# Antibody Fv contacts with Penicillium profilin

The target was profilin from Penicillium: MSWQGWVDQTLVGSTKIDKAAIFSAAGDALLATSAGFNVQQGEVQCILRGFEDSIPLYSGGLYVAGEKLMVTKADDQSIFAEKGKEGVCVVRSSQSIVIAHYPETVQPREAASIVGQLANYLTSIGY

The starting Fv, numbered sequentially along each chain, was: VH: EVQLVESGGGLVQPGRSLRLSCTTSGFTSTFTRDSWFRQAPGKGLEWVGFIKSIEGDGTAEYAAFVKGRFTISRDDSRSIAYLQMTSLKPEDTAVYYCSRGLVFNFLFEYWGQGTLVTVSS VL: DILMTQTPLSLSVTPGQPASISCKSSQSLLRPGNLIQLYWYLQKPGQSPQLLIYEASNRYSGVPERFSGSGSGTDFTLKIRRVEAEDVGVYYCMQGLQVPLTFGQGTKVEIK

Predicted structure:
């Protein structure tokens, strides 16, 4: 399986996501990323803590690739955050964390659909 | 621009075989699913089956009414999907459509124009 | 298998008037992430099907704003706010939750 293919061909290639990265479920390994999208290990660890307890995310925001975003929705499987009209969707599968940025020309629901469906599919095939 | 073209339809006698092709151009992902649908004259749409690209997991699924008689395959290097039909029955008479989409959803954005299969003596 | 039931099967509408089509599934179409696996297609006379609405309520690119979808669980509705002559055709709902993929019977929309 090609993790870089999922990033380049399905996420970025959808034209709804302009930057994406996939990490291992534990957040300790970068599996793939689009060019120039530099999500830091510390940011992923905050995401993981936010899946367990979302309250600090709502008050302190979410940092992704050095940018602070305001969290709009978070639960144990997904975190959605916005900065103006652009934003980030973070969704976990059984073996991965999918992190996707959408530009201001894309509605949040469009991005959520792509990322959520991919995460569901990865889980269905064991990832 | 994504284009799909079905071909290979025609008149065949019951019990015979026919292979349909679906040629896709303009689709950029290799994580794809090619799906076949059919529509008997004056009737509604009916799902026939699909096959996923190798990168997707290479598996196929079929509707019960065609299982064992129809086989879906693909040639990823040529961007062609095939529907091999055997033991054809008059009730298989329909326009056959193909649709290509991403492997992780059932979003059928792109459809071909269809190819007519008529199974008759 | 998930049974998809459309009503009405035929609908005659005066131009400019609203139209409403119901689709009921035999089980919930909800997938994790609040993703509803219900799709609407239009097949105009002599044409291939075209996607109108995905995931119950999202208009596909290029679809006029007069089309809207709603519903959750097992009950779904497609509405056309003001029917135009180009809206004539057969409308199908489809579930994408599980194989076999299944369609409603179709609703033929005609201009009176």
């Amino acid at each position: 399986m090609s993790w870089q293919g999922w990033v380049d061909q399905t996420l970025v290639g959808s034209t709804k996501i302009d930057k994406a990265a996939i990490f291992s479920a534990a957040g300790d390994a970068l599996l793939a990323t689009s060019a120039g999208f530099n999500v830091q290990q510390g940011e992923v660890q905050c995401i993981l803590r936010g899946f367990e307890d979302s309250i600090p995310l709502y008050s302190g925001g979410l940092y992704v690739a050095g940018e602070k975003l305001m969290v709009t929705k978070a639960d144990d499987q997904s975190i959605f955050a916005e900065k103006g009209k652009e934003g980030v969707c973070v969704v976990r599968s059984s073996q991965s964390i999918v992190i996707a940025h959408y530009p201001e020309t894309v509605q949040p629901r469009e991005a959520a659909s792509i990322v959520g469906q991919l995460a569901n599919y990865l889980t269905s095939i064991g990832y | 621009e994504v284009q799909l073209v079905e071909s290979g339809g025609g008149l065949v006698q019951p019990g015979r075989s026919l292979r349909l092709s679906c040629t896709t151009s303009g689709f950029t992902s290799t994580f794809t699913r090619d799906s076949w649908f059919r529509q008997a004259p004056g009737k509604g749409l009916e799902w026939v089956g699909f096959i996923k690209s190798i990168e997707g997991d290479g598996t196929a699924e079929y509707a019960a009414f065609v299982k064992g008689r129809f086989t879906i395959s693909r040639d990823d290097s040529r961007s062609i999907a095939y529907l091999q039909m055997t033991s054809l029955k008059p009730e298989d008479t329909a326009v056959y459509y193909c649709s290509r989409g991403l492997v992780f959803n059932f979003l059928f954005e792109y459809w071909g124009q269809g190819t007519l299969v008529t199974v008759s003596s | 298998d998930i049974l998809m039931t459309q009503t009405p099967l035929s609908l005659s509408v005066t131009p400019g008037q609203p139209a409403s089509i119901s689709c009921k599934s035999s089980q919930s179409l909800l997938r994790p992430g609040n993703l509803i696996q219900l799709y609407w297609y239009l097949q105009k006379p002599g044409q291939s099907p075209q996607l109108l609405i995905y995931e119950a309520s999202n208009r596909y690119s290029g679809v006029p704003e007069r089309f809207s979808g709603s519903g959750s669980g097992t009950d779904f509705t497609l509405k056309i706010r003001r029917v135009e002559a180009e809206d004539v055709g057969v409308y199908y709902c489809m579930q994408g939750l599980q194989v076999p993929l299944t369609f409603g019977q179709g609703t033929k929309v005609e201009i009176k």

All structures and binding outcomes here were computed predictions, not measurements.

## CDR-H3 and the VL loops

In the VH F104P candidate, predicted recognition of profilin was far poorer than in the starting Fv, which remained the template. VH Phe104 had rested against target Thr10, Ile114, Gln117, Leu118 and Tyr121, whereas the mutant could not be placed reliably. Proline may have distorted CDR-H3 by restricting its backbone.

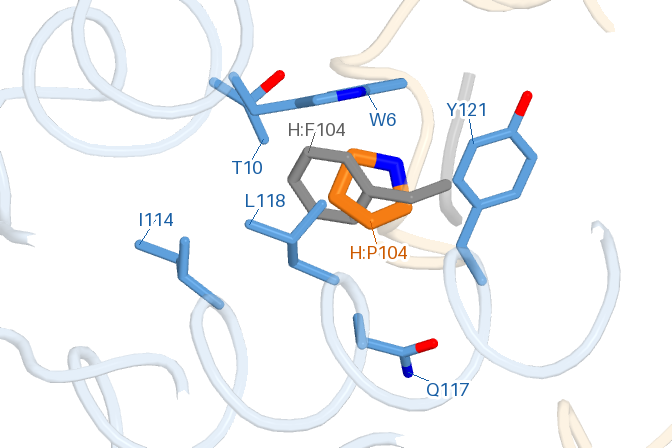
VH F104P near target Trp6, Leu118 and Tyr121, with the old side chain gray, the new one orange and target residues blue. In every panel, a dashed line is a polar contact in that particular model; some don't hold up in repeat predictions, and the text doesn't count them.

The VL E55Q candidate, modelled with the target, was seemingly a much weaker binder. VL Glu55 had hydrogen-bonded to target Ser113 and Gln117, and no dependable pose emerged with glutamine. The two side chains are similar in size, suggesting that the carboxylate mattered.

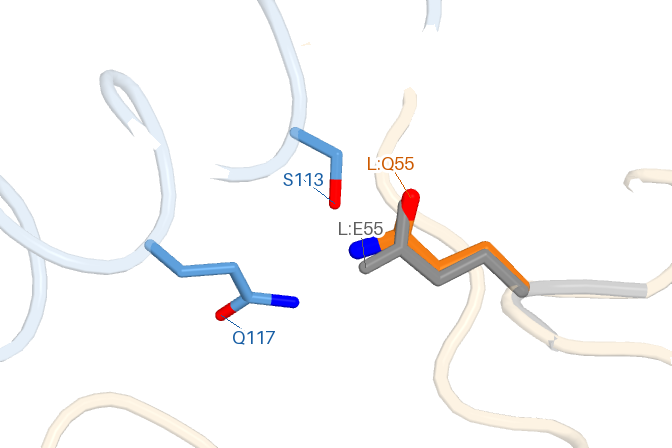
VL E55Q laid onto the template's pose, beside target Ser113 and Gln117.

VH S29T with VL G33F and Q37E seemed to enhance predicted affinity greatly, and this candidate became the template. Where glycine had made no lasting contact, VL Phe33 covered target Gln77, Ser78, Val91, Gly116, Ala119 and Asn120. VH Thr29 hydrogen-bonded to target Gln9, against which serine had only packed. VL residues 31 and 37 lost their bonds to target Gln117, as did VL Asn58 to target Arg109. The surface buried by the new ring plausibly outweighed these losses, although no mutation was tested alone.

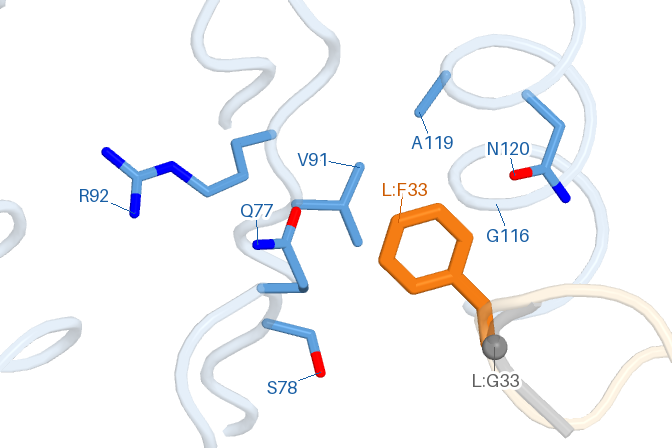
VL G33F among target Gln77, Val91, Gly116 and Asn120.

The candidate combining VH D57W, V103P and N105T with VL R31S was predicted to bind far less tightly than the template. VH Val103 had contacted target Trp6 and Tyr121, VH Asn105 had bonded to target Gln117, and VL Arg31 had lain against target Asn120, while VH Asp57 only grazed the surface. Without a reliable new pose, the cause stayed unresolved.

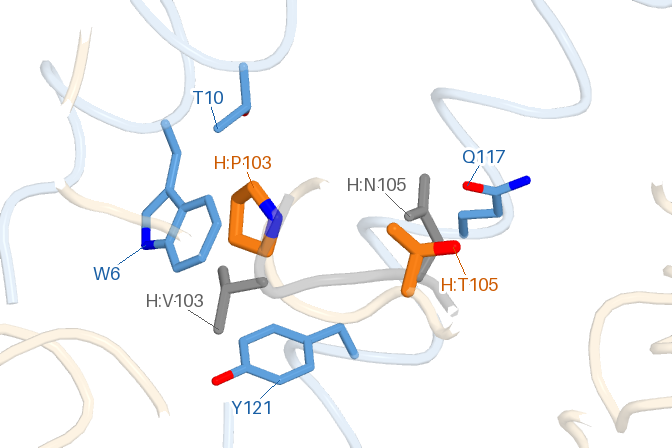
VH V103P and N105T laid onto the template's pose, near target Trp6, Gln117 and Tyr121.

In the presence of VL L35A, modelled binding appeared sharply diminished. Leucine had covered target Ser113, Gly116 and Gln117, while alanine kept no consistent contact. Glycine leaves a hollow on a helix surface, and a methyl group was probably too short to reach it.

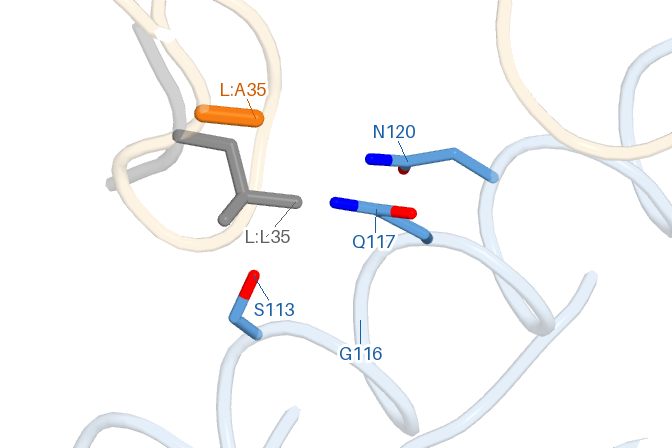
VL L35A opposite target Ser113, Gly116 and Gln117.

## CDR-H1 and the other contact loops

Carrying VH T30F, the binder was expected to attach much less firmly. Two hydrogen bonds between VH Thr30 and target Gln9, one involving backbone, gave way to simple packing, and VH Thr29 lost its bond to the same residue. A ring with no hydroxyl was apparently a poor partner for this amide.

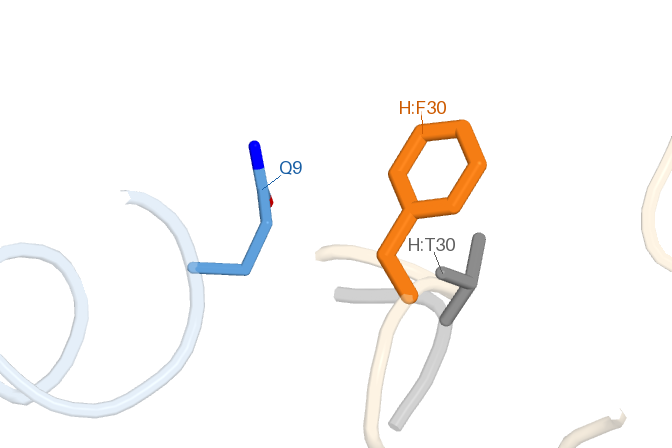
VH T30F beside target Gln9.

In the candidate with VH F31E, G56K, V103P and F104Y, predicted recognition was far poorer than in the template. VH Phe31 had covered target Gly5, Trp6, Gln9 and Thr10, and the other three positions had all met target Tyr121. No trustworthy complex emerged. Burying a charge or stiffening CDR-H3 could each have contributed.

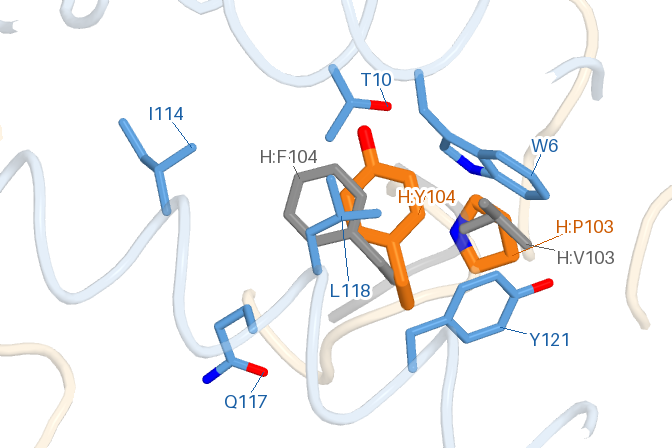
VH F104Y and V103P near target Trp6, Leu118 and Tyr121.

The candidate with VH F31L and F104H plus VL F33L and L35Q was, as modelled, seemingly no different as a binder, and the template was kept. VH His104 retained the phenylalanine's contacts, while both new leucines covered less than the rings they replaced. VH Leu31 added a backbone hydrogen bond to target Gln9, and VL Gln35 bonded to the backbone of target Gln117. These gains may have offset the reduced packing and the loss of the VH Thr29 bond.

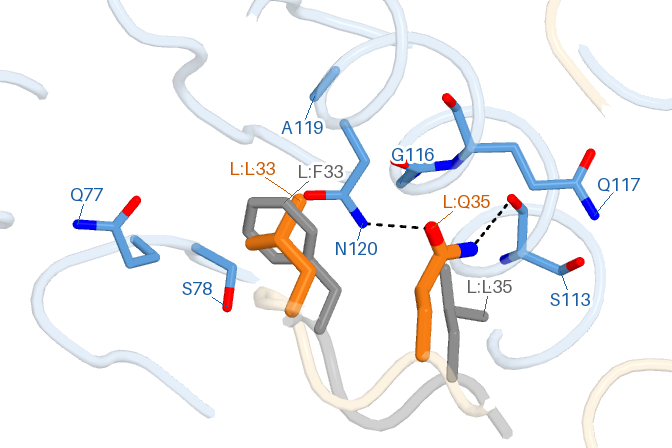
VL F33L and L35Q near target Gln77, Gly116 and Gln117.

VH F31D and N105F with VL L35F seemed to diminish predicted affinity severely. The mutations put a charge where VH Phe31 had met target Trp6, and rings where VH Asn105 and VL Leu35 had met target Gln117. Charge burial and crowding were possible causes, but the pose was too uncertain to tell.

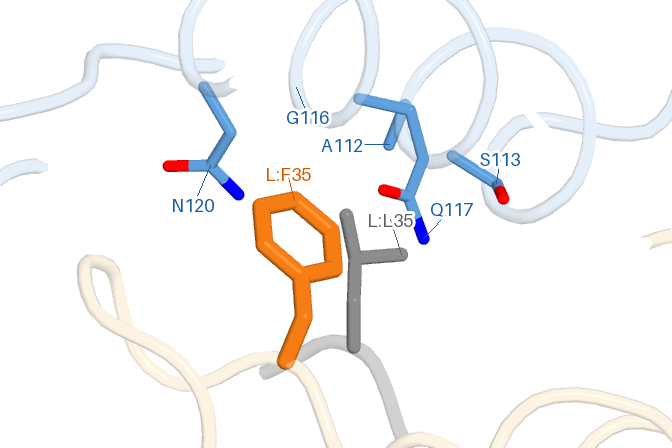
VL L35F opposite target Ser113, Gly116 and Gln117.

## CDR-H3, CDR-H2 and CDR-L1

Taken alone, VH F104T was predicted to tighten binding, and it entered the template. Threonine kept target Leu118 and Tyr121, gave up Thr10 and Gln117, and reached Trp6. Elsewhere, VL Asn58 regained its bond to target Arg109, and VH Phe31 lost touch with target Thr10. A small branched side chain apparently sufficed against this hydrophobic patch.

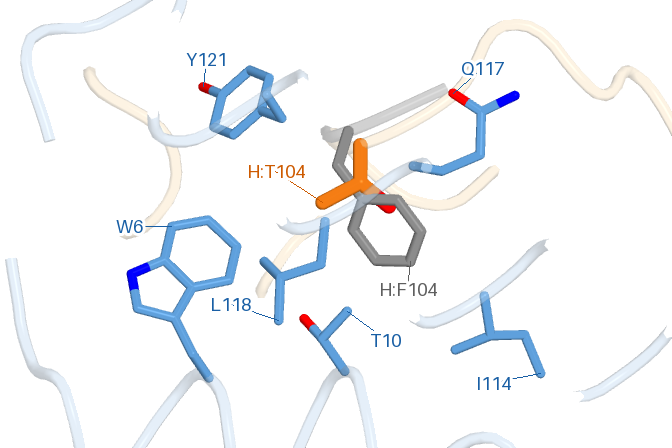
VH F104T among target Trp6, Thr10, Leu118 and Tyr121.

In the presence of VH T104F and L107I with VL P32S and N34D, computed binding appeared enhanced, and all four mutations were carried forward. VL Asp34 formed a salt bridge with target Lys73, where asparagine had had no stable partner. The restored VH Phe104 spanned target Trp6, Thr10, Ile114, Gln117, Leu118 and Tyr121, and VH Lys52 now also met that tyrosine. VL Ser32 kept the backbone bond to target Asn120, while VH Ile107 stayed off the interface. The charge pair and broader packing were plausible contributors, but their effects could not be separated.

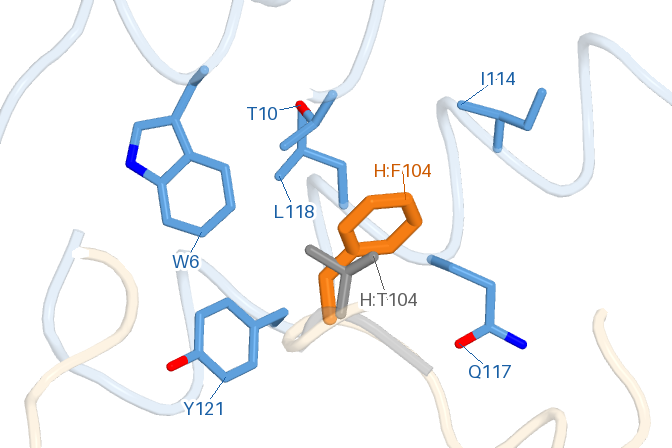
VH T104F among target Trp6, Ile114, Leu118 and Tyr121.

Carrying VH K52L with VL S32P and E37Q, the binder was expected to attach far less firmly. Target Tyr121 lost both its packing with VH residue 52 and its backbone bond from VH Gly56. VL Glu37 had bonded to target Gln117 in this template, but glutamine only brushed it. CDR-H1 contacts also thinned, and the added packing of VL Pro32 on target Asn120 apparently did not compensate.

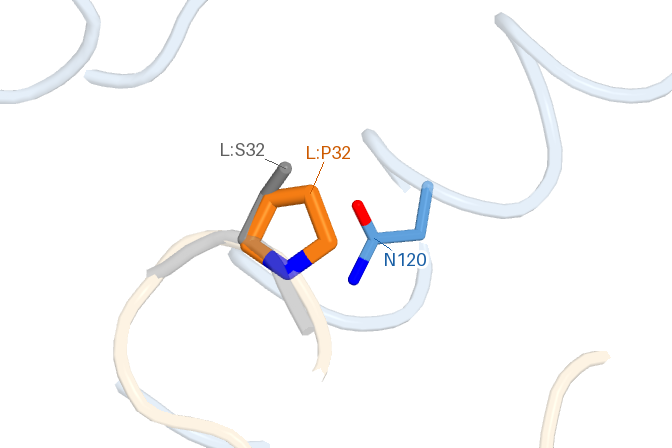
VL S32P beside target Asn120.

## Around the target helix bearing Ser113 and Gln117

With VL E55Q, now made on the updated template, predicted recognition was poorer. Glutamine held target Ser113 but not Gln117, which also lost its bond from VL Glu37 while gaining one from VH Asn105. As with the earlier E55Q candidate, a carboxylate seemed better suited to accepting hydrogen bonds from both target residues.

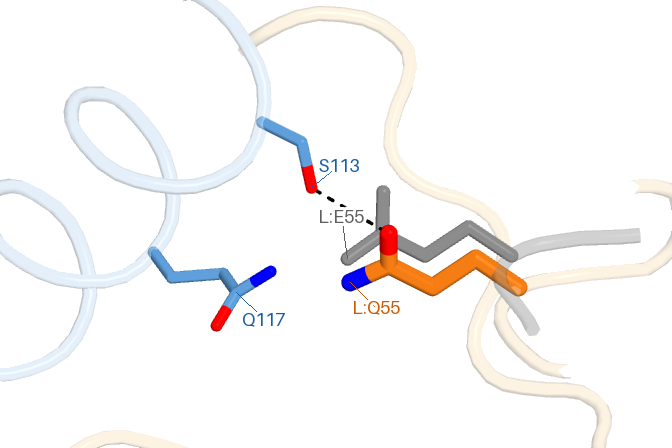
VL E55Q beside target Ser113 and Gln117.

The candidate with VH T30H plus VL R31M and L35H, modelled in complex, was seemingly a much weaker binder. VH His30 kept only the backbone bond to target Gln9, and VL Met31 still lay against target Asn120. Target Gln117 gained bonds from VL His35 and VH Asn105 but lost that from VL Glu37. The missing threonine hydroxyl echoed VH T30F, though these mixed changes did not clearly explain so large a drop.

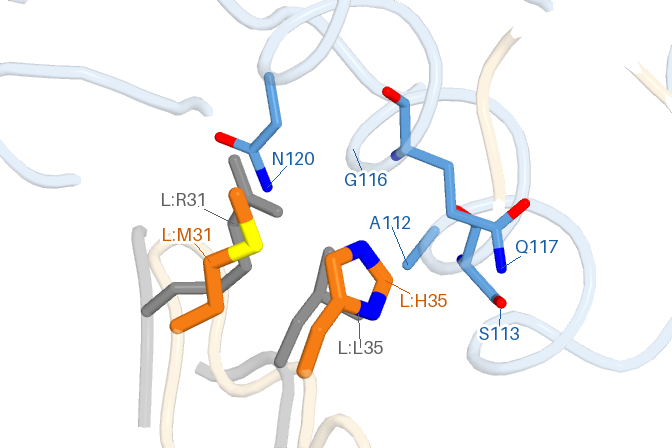
VL L35H and R31M near target Ser113, Gln117 and Asn120.

VH F104S with VL R31H and Y54R seemed to diminish computed affinity greatly, leaving no credible pose. VL Arg31 had contacted target Asn120, while the framework residue VL Tyr54 had scarcely reached target Glu110 and Ser113. Serine at VH 104 may have offered too little nonpolar surface, lacking even threonine's methyl, but either VL mutation could also have been responsible.

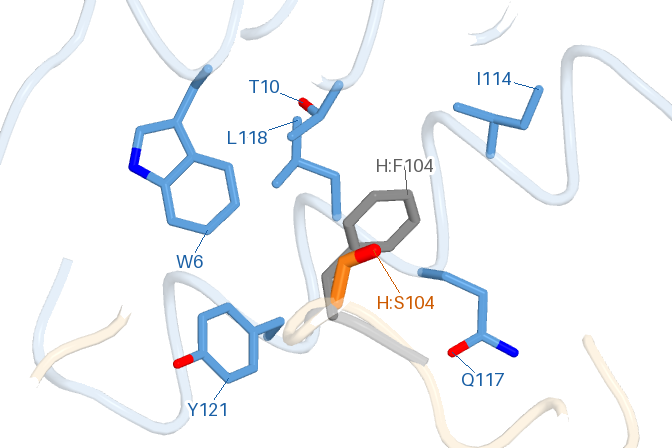
VH F104S laid onto the template's pose, near target Trp6, Leu118 and Tyr121.

Taken together, VH F31T and D57K with VL F33Y and E55N were predicted to bind far less tightly than the template. VH Thr31 left the target's first helix for Met1, VH Thr30 lost both bonds to target Gln9, and VH Lys57 found no lasting partner. VL Asn55 reached target Ser113 but not Gln117. VL Tyr33 kept most of the ring's packing and bonded to the backbone of target Arg92, so the damage more likely arose elsewhere.

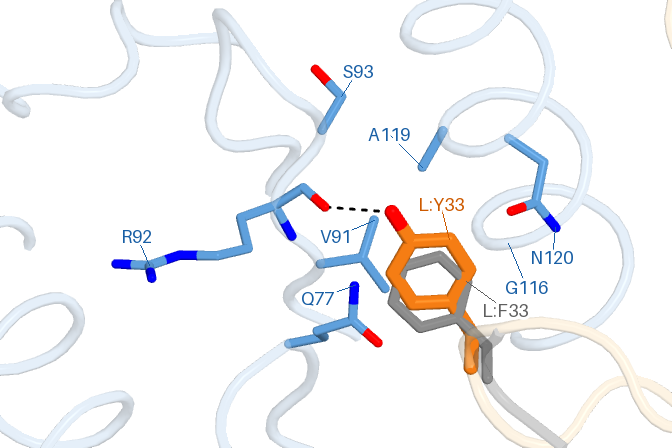
VL F33Y among target Gln77, Val91, Arg92 and Asn120.

## The whole interface

The best design carried VH S29T and L107I with VL P32S, G33F, N34D and Q37E. It was predicted to bind far better than the starting Fv, with a confidently modelled interface.

Its sequence was: VH: EVQLVESGGGLVQPGRSLRLSCTTSGFTTTFTRDSWFRQAPGKGLEWVGFIKSIEGDGTAEYAAFVKGRFTISRDDSRSIAYLQMTSLKPEDTAVYYCSRGLVFNFIFEYWGQGTLVTVSS VL: DILMTQTPLSLSVTPGQPASISCKSSQSLLRSFDLIELYWYLQKPGQSPQLLIYEASNRYSGVPERFSGSGSGTDFTLKIRRVEAEDVGVYYCMQGLQVPLTFGQGTKVEIK

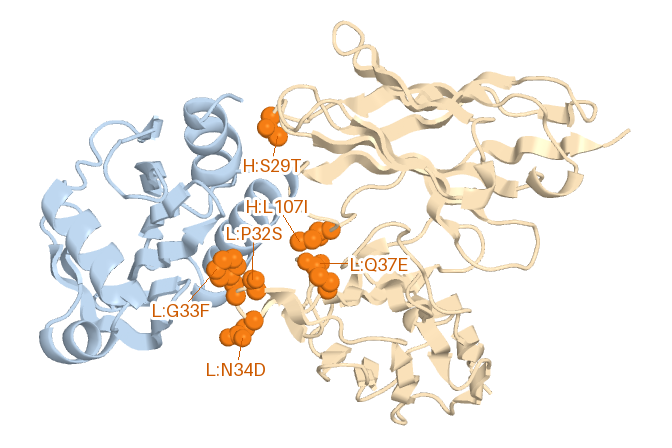
The final complex, with profilin pale blue, the Fv pale orange and side chains that differ from the start as orange spheres.

On VH, the predictions favored threonines at 29 and 30 for hydrogen bonding to target Gln9, with the clearest evidence at 30, and a sizeable hydrophobic residue at 31. The target patch of Trp6, Leu118 and Tyr121 suited VH Val103 with phenylalanine or threonine at 104, supported by VH Lys52 and Gly56. Histidine at VH 104 was tolerated in combination.

On VL, they favored glutamate at 55 to bridge target Ser113 and Gln117, and a side chain of about leucine's length at 35. A large hydrophobic group at VL 33 near target Val91 and an aspartate at VL 34 opposite target Lys73 both accompanied predicted gains, though only alongside other mutations.

The predictions argued against proline at VH 104, a ring at VH 30, alanine at VL 35 and a neutral amide at VL 55. Proline at VH 103 and acidic or small polar residues at VH 31 also looked worth avoiding, on the weaker evidence of combined mutations.